# Designing a minibinder against a cupin type-2 domain protein

Target, a cupin type-2 domain-containing protein (possibly just one domain of it): MFEARGAHTFDYSLHQGSPTRMQFHFADSMAMPVAIQTWELEPGGYEGMHSHHGDGMAVEEFYLVLEGSAQMQVGQEHYELGAGDSVLAPAEVEHDLRNTGDGVLRVLVVWGEAGSKDFSGFGSLAASLAARAEGTDGTRG

Starting binder, 72 residues: SRPLTPKEKREKAILEILLEDFKGSPLVKEYLEELKERFEQPAARNLIVILYMGYKSVGDKGFLEAFVESRR

The site combines a hydrophobic surface on the target's strands (Phe10, Tyr12, Phe24, Ala35, Val59, Trp111) with neighboring loops, including one that runs through Ala27 to Val34 and another carrying His52, Asp55 and Met57. The binder meets it mainly with helices 3 and 4. None of these binders has been made or assayed, so every structure and binding effect below is a prediction.

## The start of helix 3 and the target's Ala27 loop

The first candidate is Ala43Pro/Asn46Arg, both in helix 3. Ala43 rests against target Ser29, while Asn46 hydrogen-bonds to the backbone of target Ala31 and touches Pro33. Predicted binding is improved, and this becomes the current lead.

Pro43 covers target Ser29, Met30 and Ala31. Arg46 hydrogen-bonds to the target backbone at Ala27, Met32 and Val34, although binder Arg38 loses its bond to the Asp28 backbone. Arginine can donate to several carbonyls at once, and proline is comfortable near the start of a helix. Either could help, and this pair does not separate them.

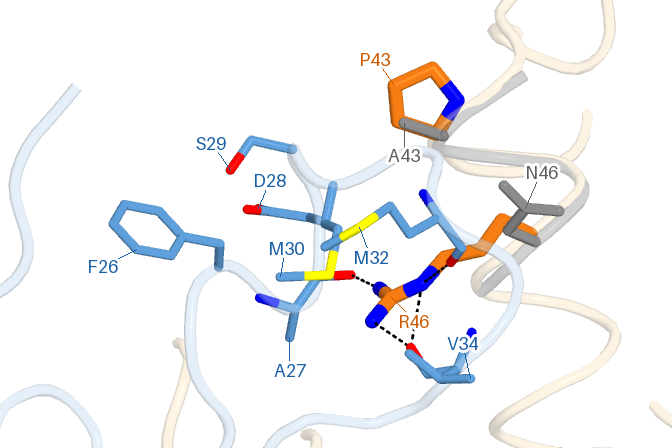
Ala43Pro/Asn46Arg beside the target stretch from Phe26 to Val34, with old side chains in gray, new ones in orange and target residues in blue. In every panel, a dashed line is a polar contact in that particular model; the text follows the consensus of the predictions, so the two can differ.

## Helix 4, helix 1 and the Trp111 patch

Phe67Tyr alters a helix 4 ring that sits against target Phe10, Phe24 and Ala27. Predicted binding is unchanged, so the lead keeps phenylalanine. Tyrosine meets the same residues, which suggests that there is room for the hydroxyl but little for it to do.

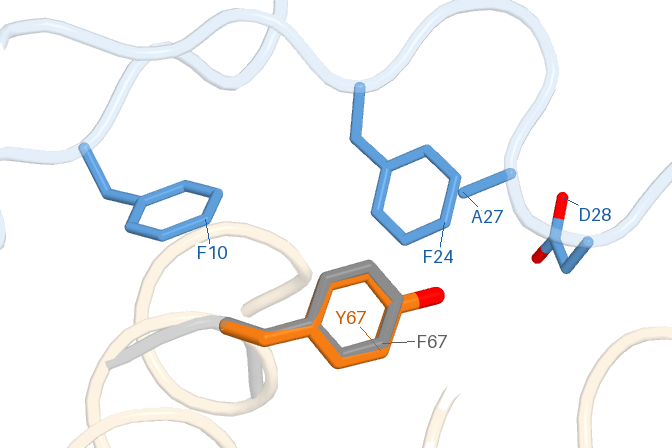
Phe67Tyr with target Phe10, Phe24, Ala27 and Asp28.

Next is Glu11Gln in helix 1, where the glutamate has no lasting contact with the target. The replacement makes no real difference to predicted binding and is not kept. Glutamine does not engage the target either, so this charge probably matters little to the interface.

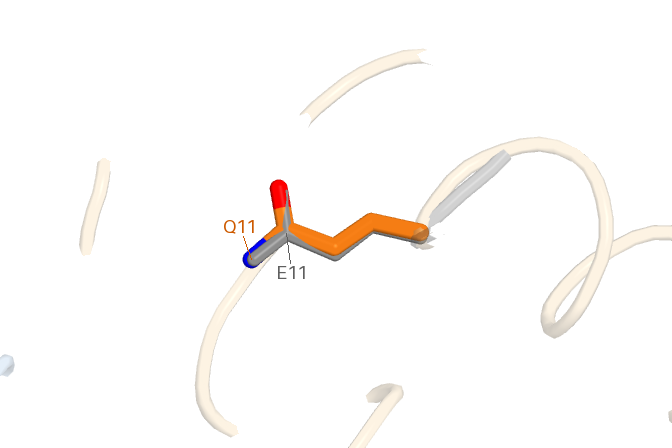
Glu11Gln, with no target residue near enough to be drawn.

In helix 3, Gly54 only grazes target Trp111. With Gly54Ala, predicted binding stays about level, and the lead stands. The new methyl group does lie against Trp111, and binder Leu47 picks up target Phe24, but neither contact brings a clear benefit.

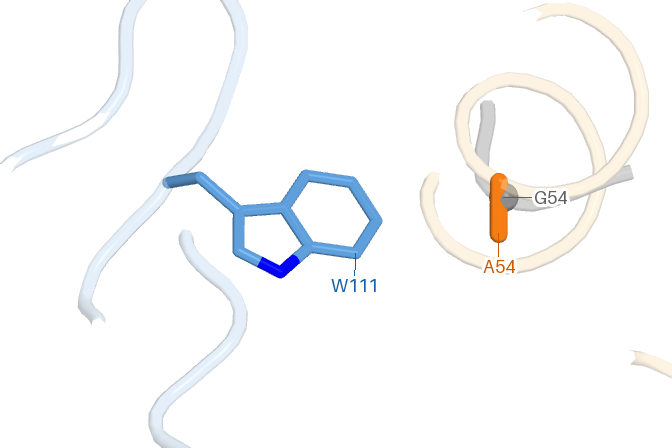
Gly54Ala next to target Trp111.

Gly54Thr puts a branched, polar side chain in the same spot at the edge of target Trp111. It is predicted to stabilize the complex and joins Pro43 and Arg46 in the current lead.

The contacts do not explain why. Thr54 only brushes Trp111, binder Ile50 loses target Val34, and the gained contact between binder Leu47 and target Phe24 also appears with alanine. Simply removing a flexible glycine is an unlikely explanation, since alanine does that too.

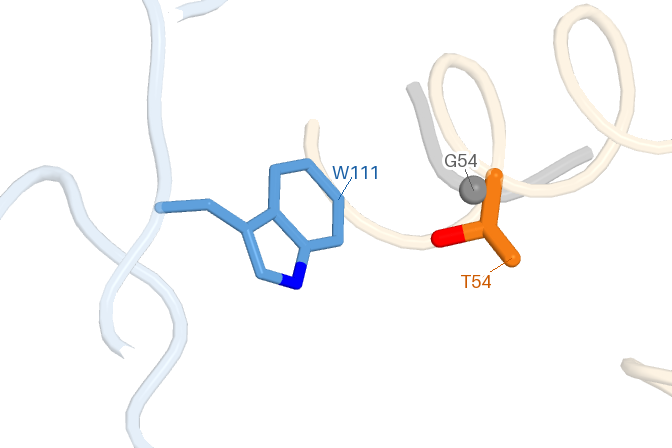
Gly54Thr next to target Trp111.

## The hydrophobic surface from Phe10 to Trp111

Phe63Thr/Phe67Glu replaces two rings in helix 4. Phe63 lies against target Phe10 and Tyr12, and Phe67 against Phe10, Phe24 and Ala27. Predicted binding is sharply reduced, and the candidate is dropped.

The model finds no reliable placement for this binder, so there are no new contacts to interpret. Trading both rings for a small polar group and a carboxylate probably leaves the target's aromatic patch without a suitable partner, though the share of each replacement is unknown.

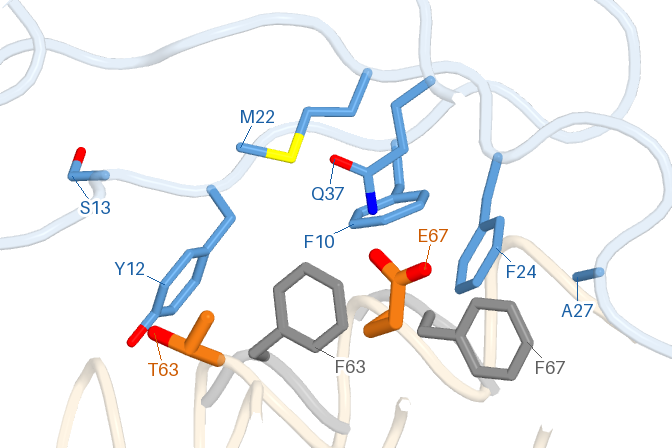
Phe63Thr/Phe67Glu laid onto the earlier design's pose, with target residues including Phe10, Tyr12, Phe24 and Ala27.

Arg10Lys/Phe67Ala combines a helix 1 residue that, in the current lead, just skims target Met57 with the ring that spans target Phe10, Phe24 and Ala27. The pair is predicted to destabilize the complex and is set aside.

Lys10 makes no persistent contact, and Ala67 reaches only target Phe10. New contacts elsewhere do not compensate: binder Tyr31 hydrogen-bonds to target Asp28, and binder Arg71 forms a salt bridge with target Glu3 and touches Ala27. The missing ring is the likelier cause, but it is not isolated here.

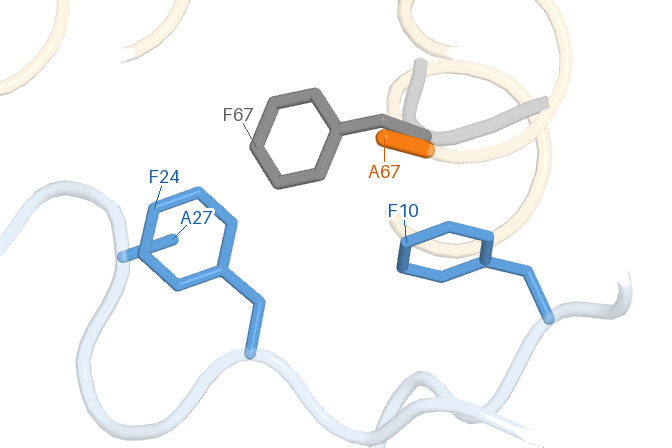
Phe67Ala with target Phe10, Phe24 and Ala27.

Met53Tyr changes a helix 3 side chain nestled among target Met57, Val59, Trp111 and Glu113. Predicted binding is essentially unchanged, and methionine stays. Tyrosine keeps the hydrophobic partners and loses Glu113, while touching and hydrogen-bonding to target His52. This spot seems to accept either a flexible chain or a ring.

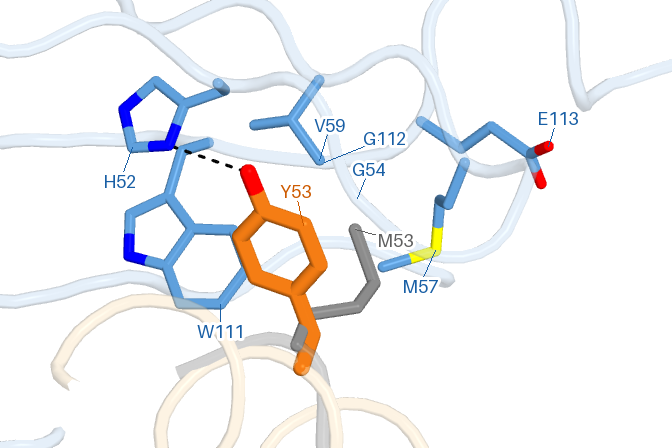
Met53Tyr among target His52, Met57, Val59, Trp111 and Glu113.

Phe67Trp enlarges the ring facing target Phe10, Phe24 and Ala27. Here predicted binding is reduced, so the lead is retained.

Tryptophan touches the same residues, but the surrounding interface shifts. Binder Arg46 loses a backbone hydrogen bond to target Met30, binder Leu47 loses target Phe24, and binder Ser70 loses a bond to target His8. Meanwhile, binder Val58 gains target Leu14, and binder Phe63 gains target Phe24 and a backbone bond to Tyr12. Given that tyrosine is tolerated, the double ring probably takes up enough extra space to disturb the fit of its neighbors.

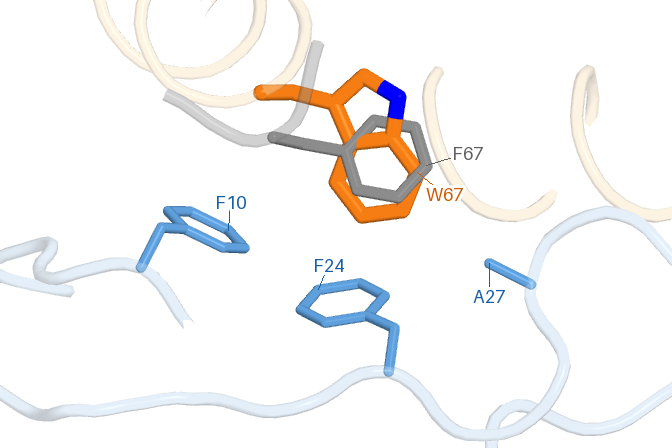
Phe67Trp with target Phe10, Phe24 and Ala27.

Ile50, in helix 3, contacts target Phe24, Ala35 and Trp111. The Ile50Phe candidate leaves predicted binding about where it is and is not adopted. The ring keeps those partners and extends to target Pro33, Val34 and Gly112. Isoleucine may already bury the useful surface, and a longer list of neighbors need not mean a better fit.

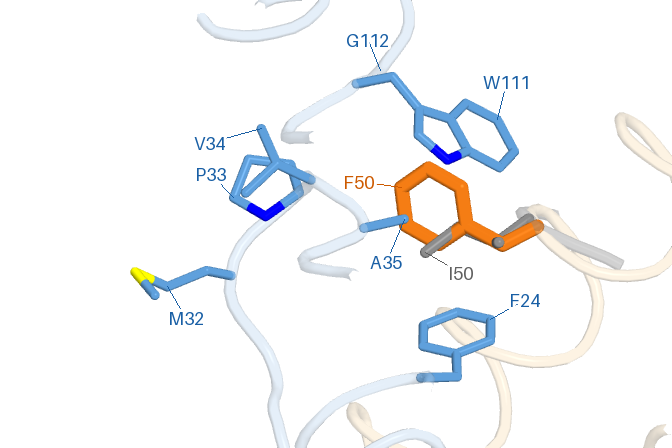
Ile50Phe with target Phe24, Pro33, Val34, Ala35, Trp111 and Gly112.

## The Ala27 loop and the Tyr12 edge

Arg46Asn/Phe63Tyr restores the original residue at 46 and adds a hydroxyl at 63. In the current lead, Arg46 hydrogen-bonds to the target backbone at Ala27, Met30, Met32 and Val34, while Phe63 sits against target Phe10 and Tyr12. Predicted binding is reduced, and neither replacement goes forward.

Asn46 still bonds to the backbone of target Met30 and Met32, but misses Ala27 and Val34. Tyr63 keeps its aromatic partners and adds a hydrogen bond to target Gln37, and binder Ile50 regains target Val34. The shorter reach of asparagine is a plausible cause, although a cost from the tyrosine cannot be excluded.

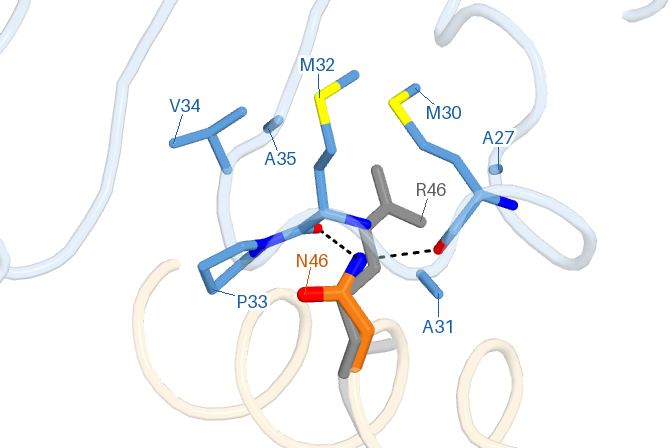
Arg46Asn beside target Ala27 and the stretch from Met30 to Ala35.

Pro43Val replaces the proline lying against target Ser29, Met30 and Ala31. This is predicted to destabilize the complex, so proline stays. Valine touches all of these plus target Asp28, so lost contact is not the explanation. The more likely advantage of proline is its constrained backbone, which may hold the start of helix 3 in a shape that suits the loop.

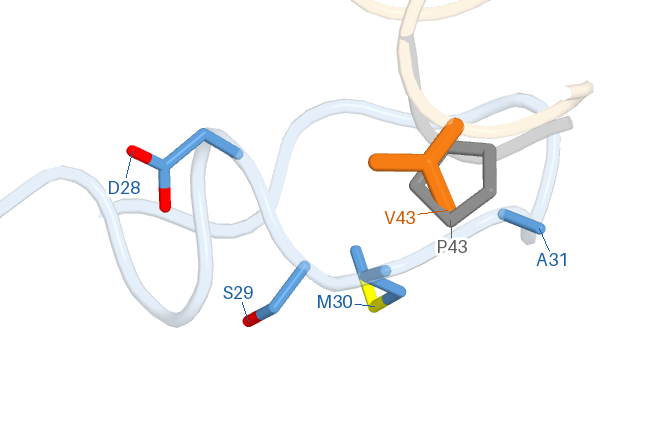
Pro43Val with target Asp28, Ser29, Met30 and Ala31.

Pro43Ala/Asp60Ser again replaces the proline facing target Ser29 through Ala31, along with the aspartate between helices 3 and 4 that hydrogen-bonds to target Tyr12. Predicted binding is greatly reduced, and the current lead remains in place.

Ala43 touches only target Ser29, while Ser60 preserves the bond to Tyr12. Losing proline fits the valine result, but aspartate may also be a better acceptor than serine or help shape the binder's loop. The large drop cannot be assigned to either replacement alone.

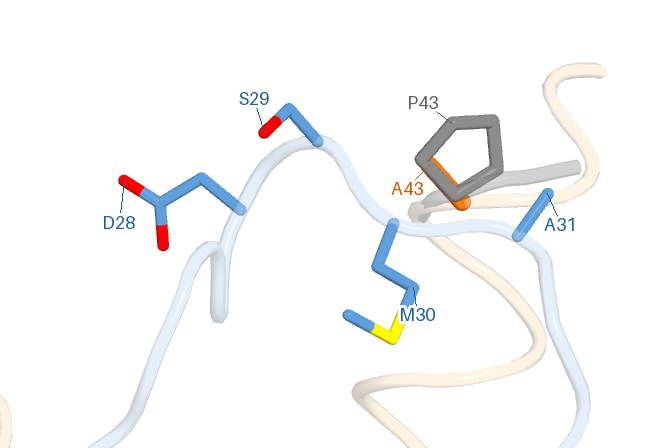
Pro43Ala with target Asp28, Ser29, Met30 and Ala31.

## Around Asp28, Asp55 and the aromatic patch

Arg38Lys affects a helix 2 residue that makes only glancing contact with target Asp28. Predicted binding is unchanged, and arginine is kept. Lysine has no regular partner on the target, suggesting that this marginal contact contributes little.

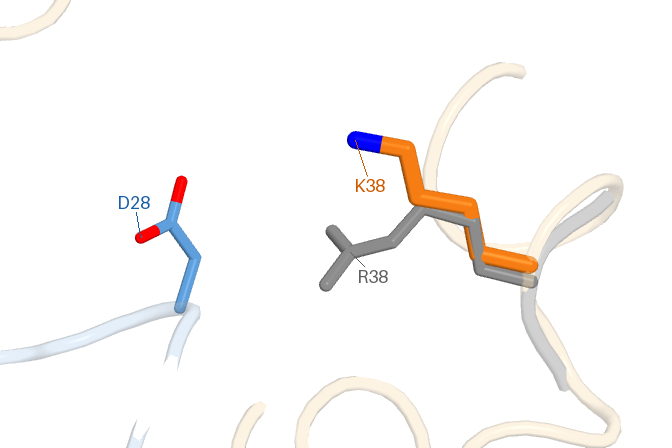
Arg38Lys near target Asp28.

Tyr52Phe removes the hydroxyl from a helix 3 residue that hydrogen-bonds to target Asp55. The complex is predicted to be about as stable as before, and the lead keeps tyrosine. Phe52 no longer holds any consistent contact with the target. The bond may be worth little because, at the edge of an interface, water can satisfy the same groups.

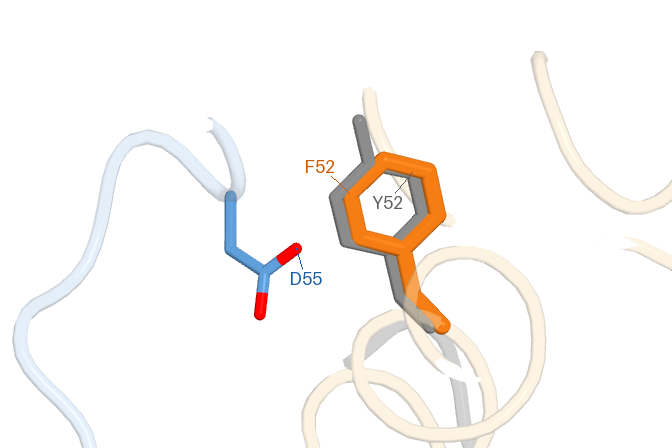
Tyr52Phe near target Asp55.

Asp60Leu/Phe67Glu changes both the loop residue bonded to target Tyr12 and the ring against target Phe10, Phe24 and Ala27. It is predicted to destabilize the complex severely and is discarded.

Leu60 does not engage the target, and Glu67 scarcely reaches the ring's former partners. Binder Leu47 loses target Phe24, while binder Phe63 gains it and binder Val58 meets target Leu14 and His15. A carboxylate facing hydrophobic residues and the lost Tyr12 bond are both plausible costs, and they cannot be separated here.

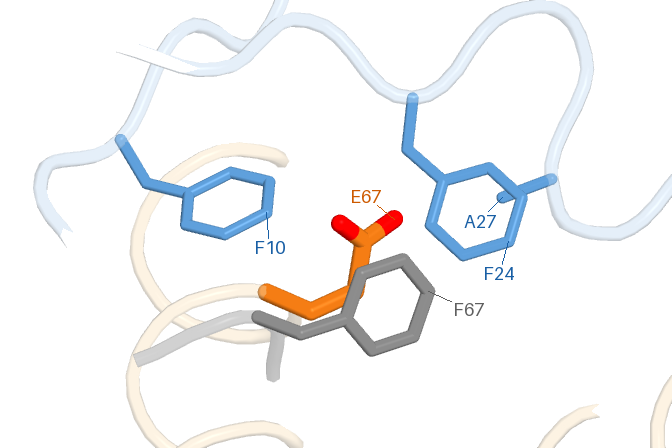
Phe67Glu with target Phe10, Phe24 and Ala27.

Tyr31His changes a helix 2 residue that lightly brushes target Asp28. Predicted binding shows no clear change, and the replacement is not carried forward. Histidine does form a hydrogen bond to Asp28, but this peripheral bond probably gains little over the water it displaces.

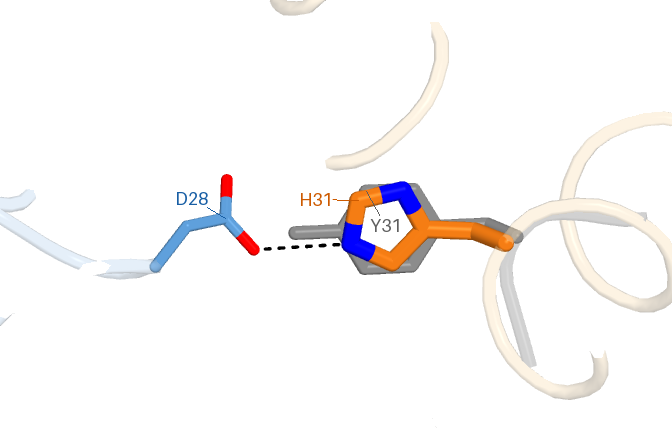
Tyr31His near target Asp28.

## What this target wants from a binder

The best design overall is Ala43Pro/Asn46Arg/Gly54Thr. Its predicted binding is greatly improved over the starting binder, and its interface is modelled with confidence.

Final sequence: SRPLTPKEKREKAILEILLEDFKGSPLVKEYLEELKERFEQPPARRLIVILYMTYKSVGDKGFLEAFVESRR

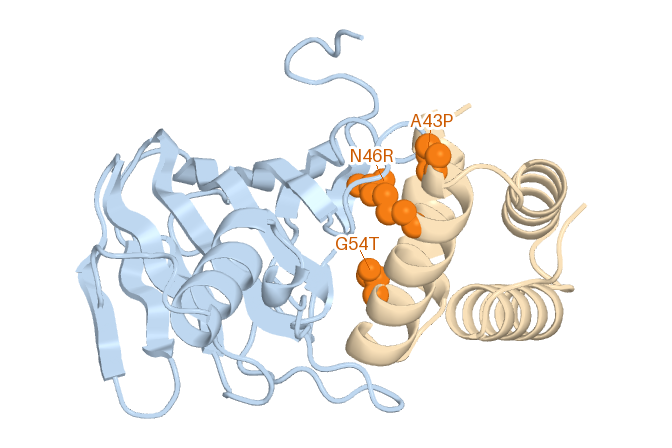
The whole final complex, with the target in pale blue, the binder in pale orange and the side chains that differ from the start as orange spheres.

The predictions favor a hydrophobic center built from binder helices 3 and 4. Phe63 and Phe67 cover the target's Phe10, Tyr12 and Phe24, while Leu47, Ile50 and Met53 extend the contact toward target Trp111 and Val59. Position 67 does best with a single aromatic ring, either phenylalanine or tyrosine. Positions 50 and 53 also accept phenylalanine and tyrosine, respectively, without a gain.

Against the target's Ala27 to Val34 loop, the favored combination is a rigid proline at binder position 43 and a long hydrogen-bond donor, arginine, at 46. Threonine is preferred at 54 for reasons the contacts leave open. Asp60, which bonds to target Tyr12, is safest retained, although it is only ever replaced alongside another residue.

The predictions argue against valine at 43, tryptophan at 67, and combinations that remove Pro43 or put a small or acidic residue at 67. They show little return from the polar changes tried at binder positions 11, 31, 38 and 52, even when a hydrogen bond is made or broken.